# A nanobody against an Erythrobacteraceae J domain-containing protein

## The starting interface

The starting design was a 118-residue nanobody (VHH) set against a mostly helical patch on a J domain-containing protein from Erythrobacteraceae. All structures and binding outcomes here came from computation rather than experiment.

Target sequence, possibly one domain of the protein: MGRWPWEPAMSTREQALFRARRLLGVEARASRAEIIAAHRRLVAMVHPDKGGTNSQVHEANSARDLLLAELPAGVE

Starting nanobody: QVQLVESGGGLVQPGGSLRLSCVDSRSIISTYISNWYRQAPGKERELVAALTPADVEIYADSVKGRFTISRDNAKNTVYLQMRDLKPEDTAVYYCNLMNLATGRETPWGQGTQVTVSS

Numbering runs sequentially along each chain and follows no antibody scheme.

In CDR1, I33 lay against the target's M45. In CDR2, D55 formed a salt bridge with target R22 and the P53 backbone hydrogen-bonded to it, while A54, V56 and I58 rested along target R22, L23, M45, V46 and Q56. In CDR3, L100 sat among target L24, A38, R41 and L42, A101 met target E34, and the backbone of positions 100 to 102 hydrogen-bonded to R41. The framework's K64 hydrogen-bonded to the target's G51 backbone, and its R71 lay near the like-charged R22.

Each mutant was built from and compared with the best design so far, called the reference.

## CDR2 and CDR3 along the target's helices

The first mutant combined A to F at position 50 and V to S at position 56, in CDR2, with N to R at position 99, in CDR3. It was predicted to bind better and became the reference. A50 had only grazed target M45, whereas F50 packed against it, a good match of aromatic ring and methionine. S56 touched target Q56 more lightly than valine had, and position 99 traded a faint contact with target R41 for one with E34. The binder's M98 replaced I58 against M45, and P53 settled onto target G25. No single mutation could be credited.

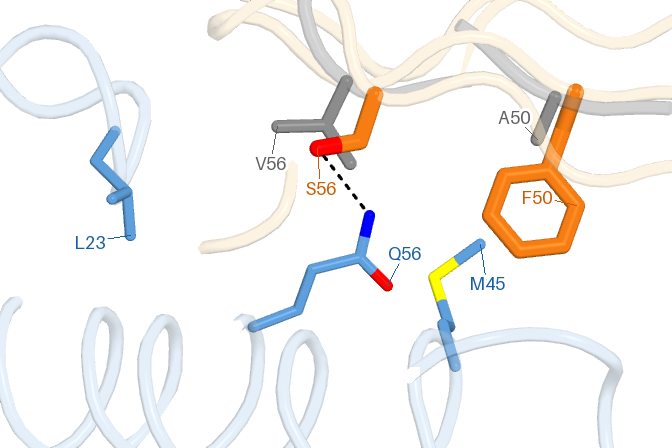
A to F at position 50 and V to S at position 56 near target L23, M45 and Q56, with old side chains gray, new ones orange and target residues blue. Only one of the repeated predictions is pictured each time, with dashes for its possible hydrogen bonds; only those that persist from model to model count as bonds in the text.

Three CDR3 mutations followed: A to I at position 101, T to D at position 102 and G to Y at position 103. This mutant was expected to be a much weaker binder, and it had no reliable pose. A101 had rested on target E34 and hydrogen-bonded to R41 through its backbone, while the other two only brushed R41. Added bulk may have disturbed the loop.

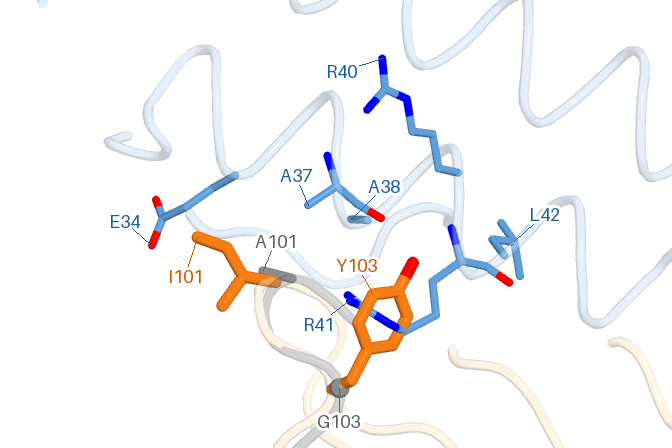
A to I at position 101 and G to Y at position 103, overlaid on the reference pose near target E34, A38 and R41.

With P to I at position 53, L to V at position 100 and A to T at position 101, the nanobody was predicted to bind far worse and could not be placed with confidence. Proline had lain on target G25, and the two CDR3 residues had supplied backbone hydrogen bonds to R41. All three replacements branch next to the backbone, which may have strained the loops.

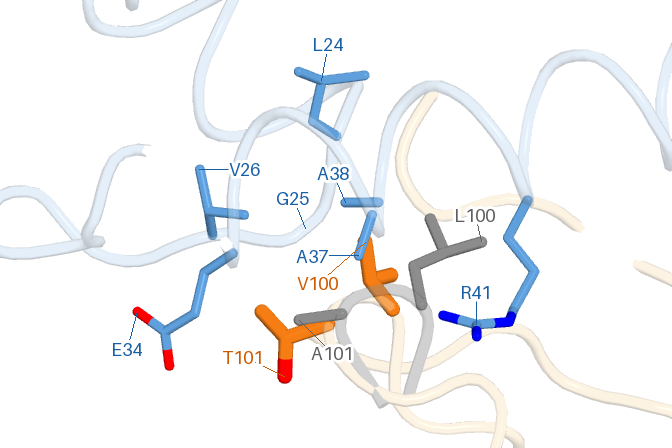
L to V at position 100 and A to T at position 101 on the reference pose, beside target L24, E34, A38 and R41.

The next mutant carried D to N at position 55, L to Y at position 100 and G to Y at position 103. It too was expected to be a far weaker binder, with an uncertain pose. Asparagine removed the charge that had paired with target R22, and tyrosines replaced both the closely packed leucine and a glycine skimming R41. Their separate effects were unresolved.

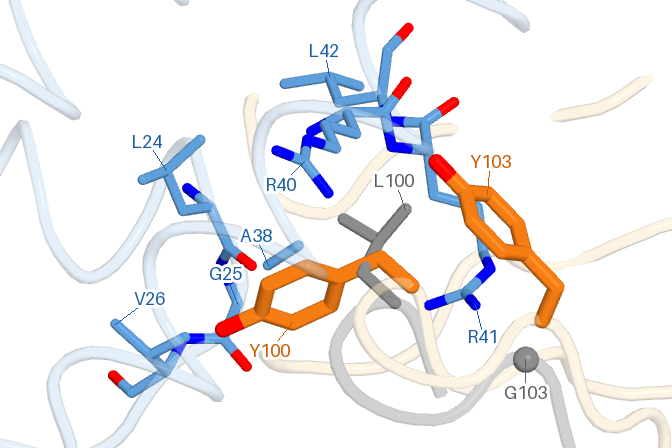
L to Y at position 100 and G to Y at position 103, superimposed on the reference pose near target L24, A38, R41 and L42.

F to D at position 50, alone, gave a mutant predicted to bind much worse, without a dependable pose. Phenylalanine had covered target M45. A short, charged aspartate probably lost that hydrophobic contact and would have been costly to bury against methionine.

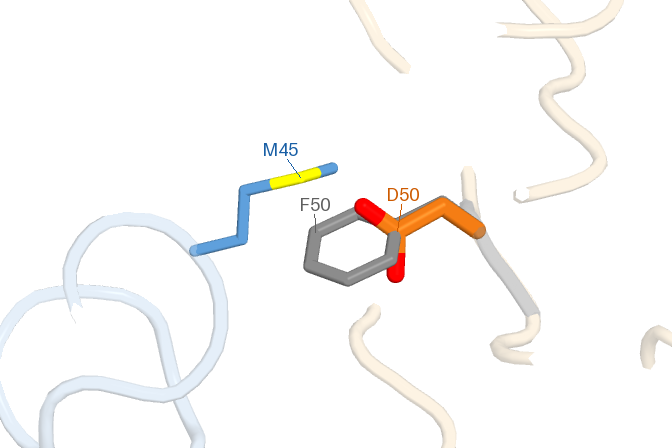
F to D at position 50, laid onto the reference pose beside target M45.

Combining P to H at position 53, L to R at position 100 and T to G at position 102 was expected to make a far weaker binder. No convincing pose emerged. Arginine would have brought positive charge into the leucine's largely nonpolar site beside target R41, though losing the proline at target G25 or loosening CDR3 with glycine could also have mattered.

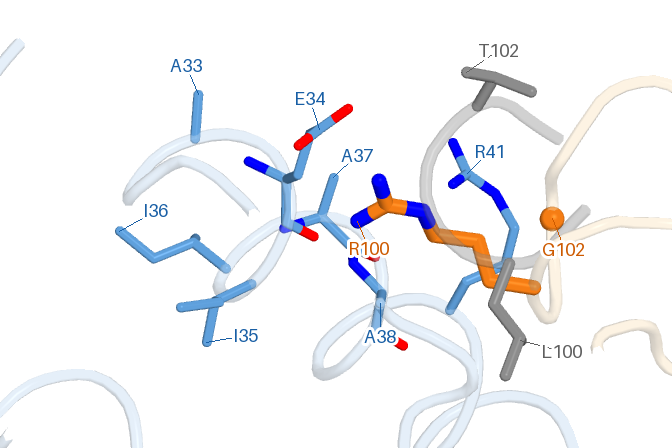
L to R at position 100 and T to G at position 102 on the reference pose, near target E34, A37, A38 and R41.

## CDR2 and its surroundings, from target R22 to M45

The mutant with A to M at position 54 was predicted to bind worse. Alanine had packed on target L23, and methionine extended to R19 and R22 as well. The wider contact brought no benefit, perhaps because a long side chain crowded CDR2 against this helix.

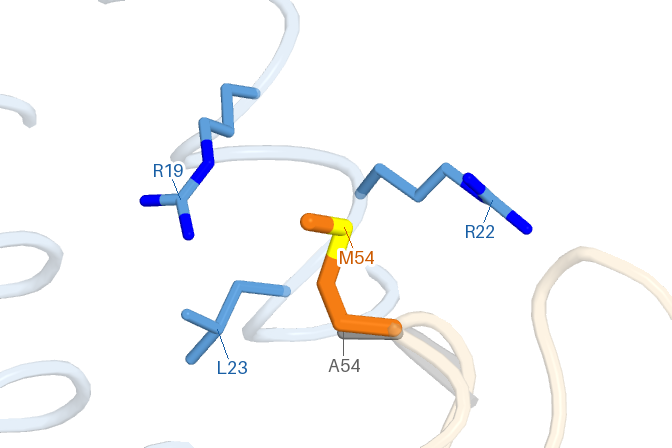
A to M at position 54 beside target R19, R22 and L23.

Next came F to Y at position 50, L to T at position 100 and G to D at position 103. The result was expected to be a much weaker binder, and its placement was unreliable. Hydroxyl groups had entered the nonpolar contacts at target M45 and around L24 and L42. Any attraction between the aspartate and target R41 apparently could not compensate.

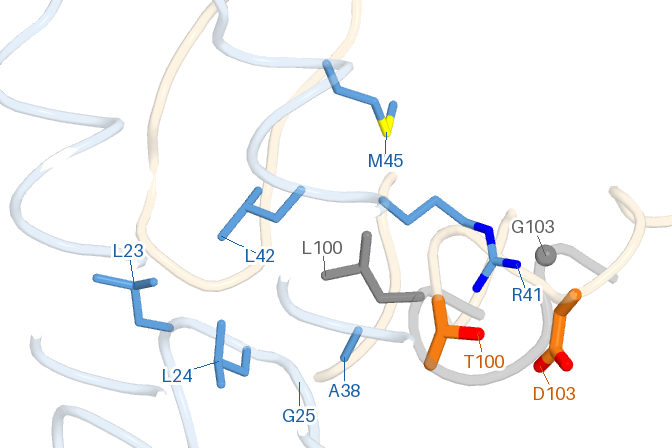
L to T at position 100 and G to D at position 103, overlaid on the reference pose near target L24, R41 and L42.

With A to G at position 54, the nanobody was predicted to bind better, and this mutant became the reference. Glycine gave up alanine's packing on target L23 and only skimmed R22 and L23. Taken with the methionine result, this suggested that the position benefited more from minimal bulk or backbone freedom than from side-chain contact.

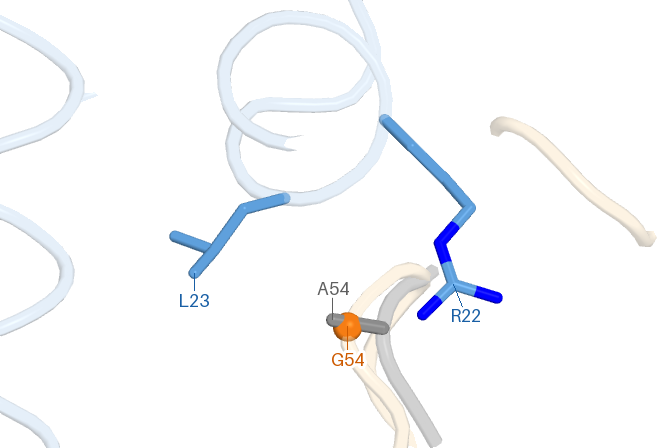
A to G at position 54 next to target R22 and L23.

F to I at position 50 was expected to yield a weaker binder. Isoleucine still packed on target M45, but the binder's M98 lost its packing on R41, while T102 gained a backbone hydrogen bond there. A flat ring probably filled this space better than a smaller, branched side chain.

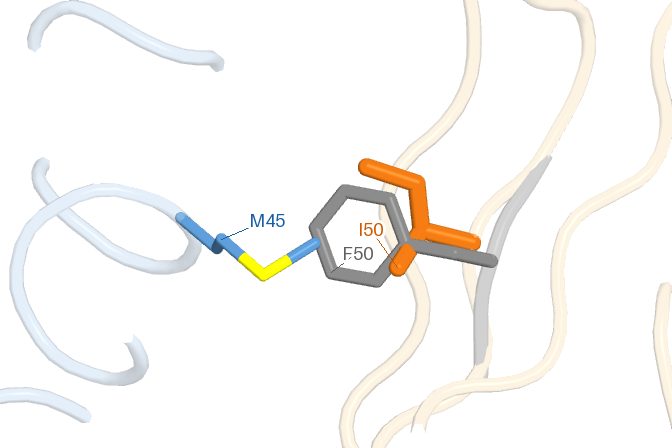
F to I at position 50 against target M45.

## Around target G25 and R41

Changing L to M at position 100 produced a mutant predicted to bind far worse. Methionine kept target L24, L42 and the backbone hydrogen bond to R41, but exchanged packing on A38 and R41 for G25. The binder's T31 also met G25, and I58 left target G51. The unbranched chain seemed to fill the pocket differently and shift the fit.

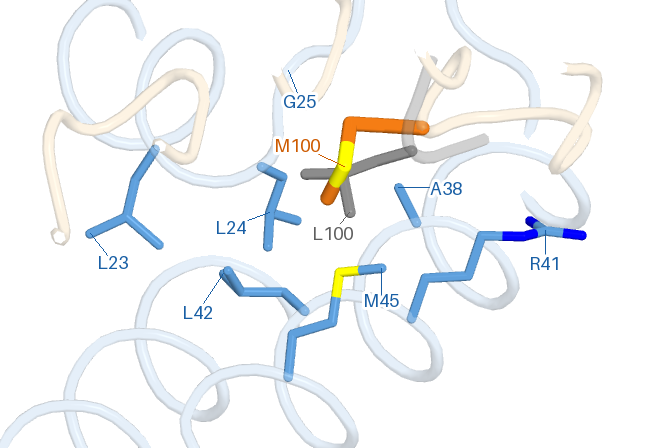
L to M at position 100 among target L24, G25, A38, R41 and L42.

A mutant with T to H at position 31 in CDR1, S to T at position 56 and G to R at position 103 was expected to be a weaker binder. Position 31 stayed marginal to target G25. In this reference S56 hydrogen-bonded to target Q56; threonine lost that bond while packing on V46 and Q56. R103 lay against target R41, bringing like charges together. Either the lost bond or the repulsion could have been responsible.

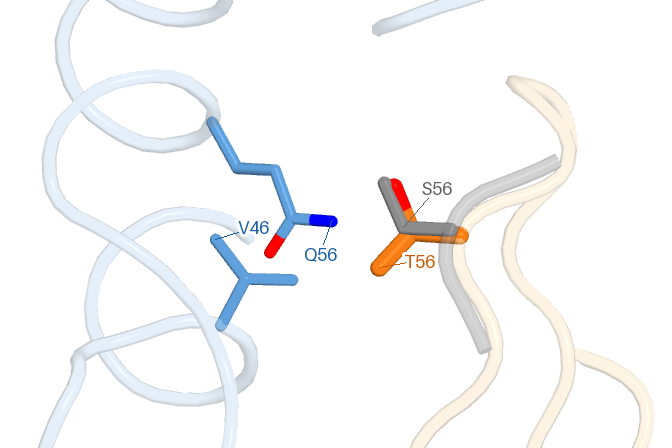
S to T at position 56 beside target V46 and Q56.

L to F at position 100 left the nanobody predicted to bind much worse, with no trustworthy pose. The rigid ring was presumably too broad for the space leucine had occupied among target L24, A38, R41 and L42.

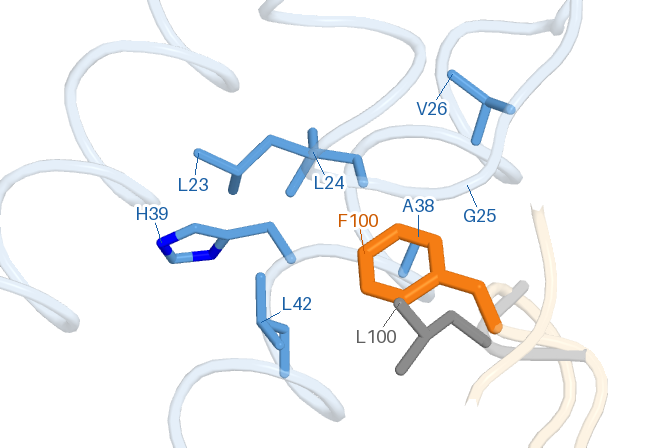
L to F at position 100, placed on the reference pose near target L24, A38 and L42.

For L to I at position 100, the prediction was again a far weaker binder, and the pose was uncertain. Isoleucine matches leucine in size and hydrophobicity but branches closer to the backbone. The pocket therefore appeared to select for shape.

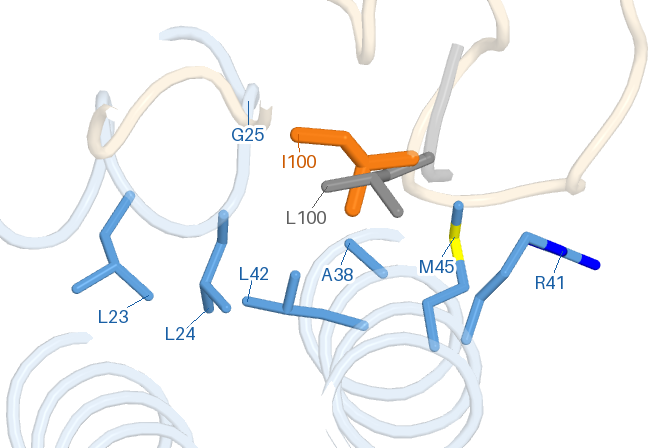
L to I at position 100 on the reference pose, among target L24, A38, R41 and L42.

The mutant with T to M at position 102 was predicted to bind far worse. Both residues made only glancing contact with target R41, so the contacts did not explain the drop. Threonine may have helped hold CDR3 in shape.

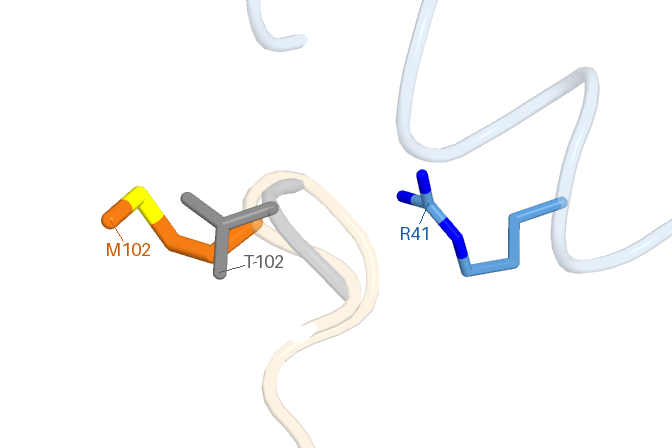
T to M at position 102 near target R41.

## CDR1 and CDR2

Y to R at position 32, in CDR1, was expected to give a stronger binder and was carried into the reference. Neither residue touched the target consistently, and the binder's P53 lost its packing on target G25. The contacts offered no reason for the gain, which may have been indirect.

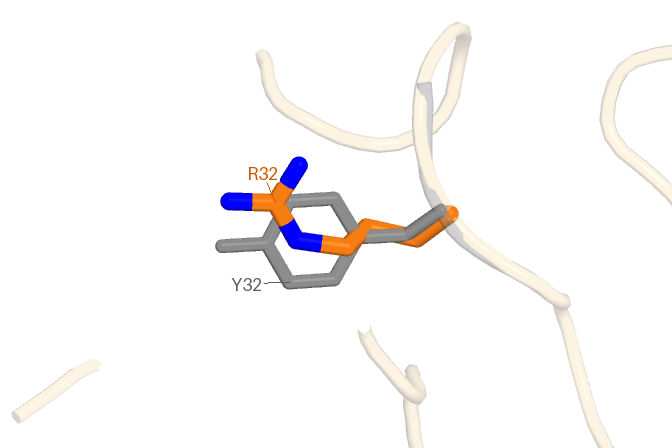
Y to R at position 32, with no target residue near enough to be drawn.

Together, F to A at position 50, S to L at position 56 and E to T at position 57 gave a mutant predicted to bind worse. L56 packed on target L23 and Q56 but lost serine's hydrogen bond. T57 formed a backbone hydrogen bond to Q56, which glutamate had only brushed. I58 gained target V46, and T102 a backbone bond to R41. However, A50 scarcely reached target M45, and the binder's M98 left both M45 and R41. These losses plausibly outweighed the gains.

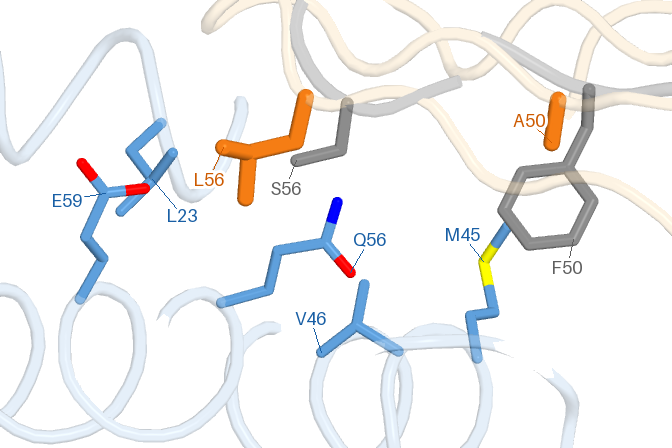
F to A at position 50 and S to L at position 56 near target L23, M45, V46 and Q56.

I to F at position 33, F to V at position 50 and T to W at position 52 were expected to make a far weaker binder, for which no credible pose was found. The original residues had packed on target M45 and, in the case of T52, L42. Enlarging two and shrinking the third probably spoiled the fit along that helix.

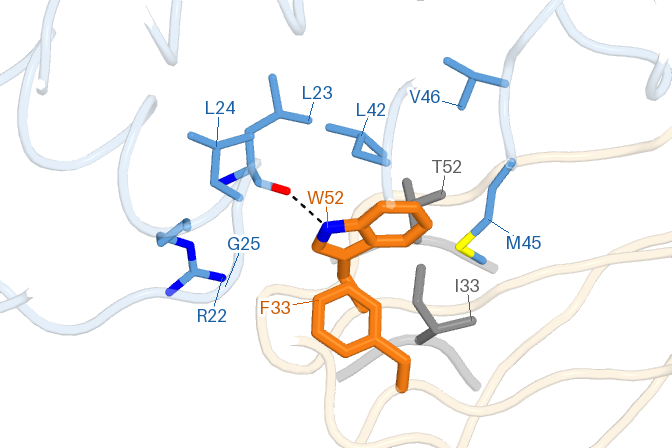
I to F at position 33 and T to W at position 52 near target L23, L42 and M45.

## The whole interface

The best design carried Y to R at position 32, A to F at position 50, A to G at position 54, V to S at position 56 and N to R at position 99. It was predicted to bind far better than the start, with a confidently modelled interface.

Final nanobody: QVQLVESGGGLVQPGGSLRLSCVDSRSIISTRISNWYRQAPGKERELVAFLTPGDSEIYADSVKGRFTISRDNAKNTVYLQMRDLKPEDTAVYYCNLMRLATGRETPWGQGTQVTVSS

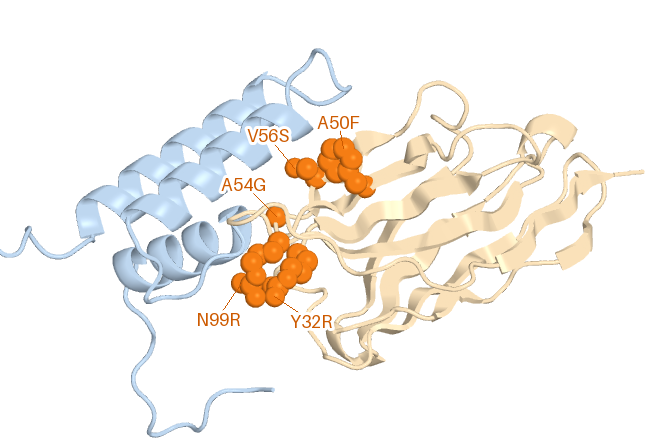
The final complex, with the target pale blue, the binder pale orange and side chains that differ from the start as orange spheres.

The predictions favored a closely fitted hydrophobic center. Target L24, A38, R41 and L42 called for leucine at binder position 100, where even methionine, isoleucine and phenylalanine fared much worse. Target M45 was best served by phenylalanine at position 50, accompanied by I33 and M98, with T52 against the neighboring target L42.

Around this center, the favored design kept the binder's D55 salt bridge and P53 backbone bond to target R22, the backbone bonds from L100 and A101 to target R41, and the S56 hydrogen bond to target Q56, although their individual worth was not isolated. Glycine at position 54, threonine at 102 and arginine at 32 were preferred despite little or no direct contact.

The predictions argued against replacing L100, putting a charged or smaller residue at position 50, and placing long side chains at 54 or 102. More tentatively, they disfavored added bulk at 101 and 103 and positive charge beside target R41.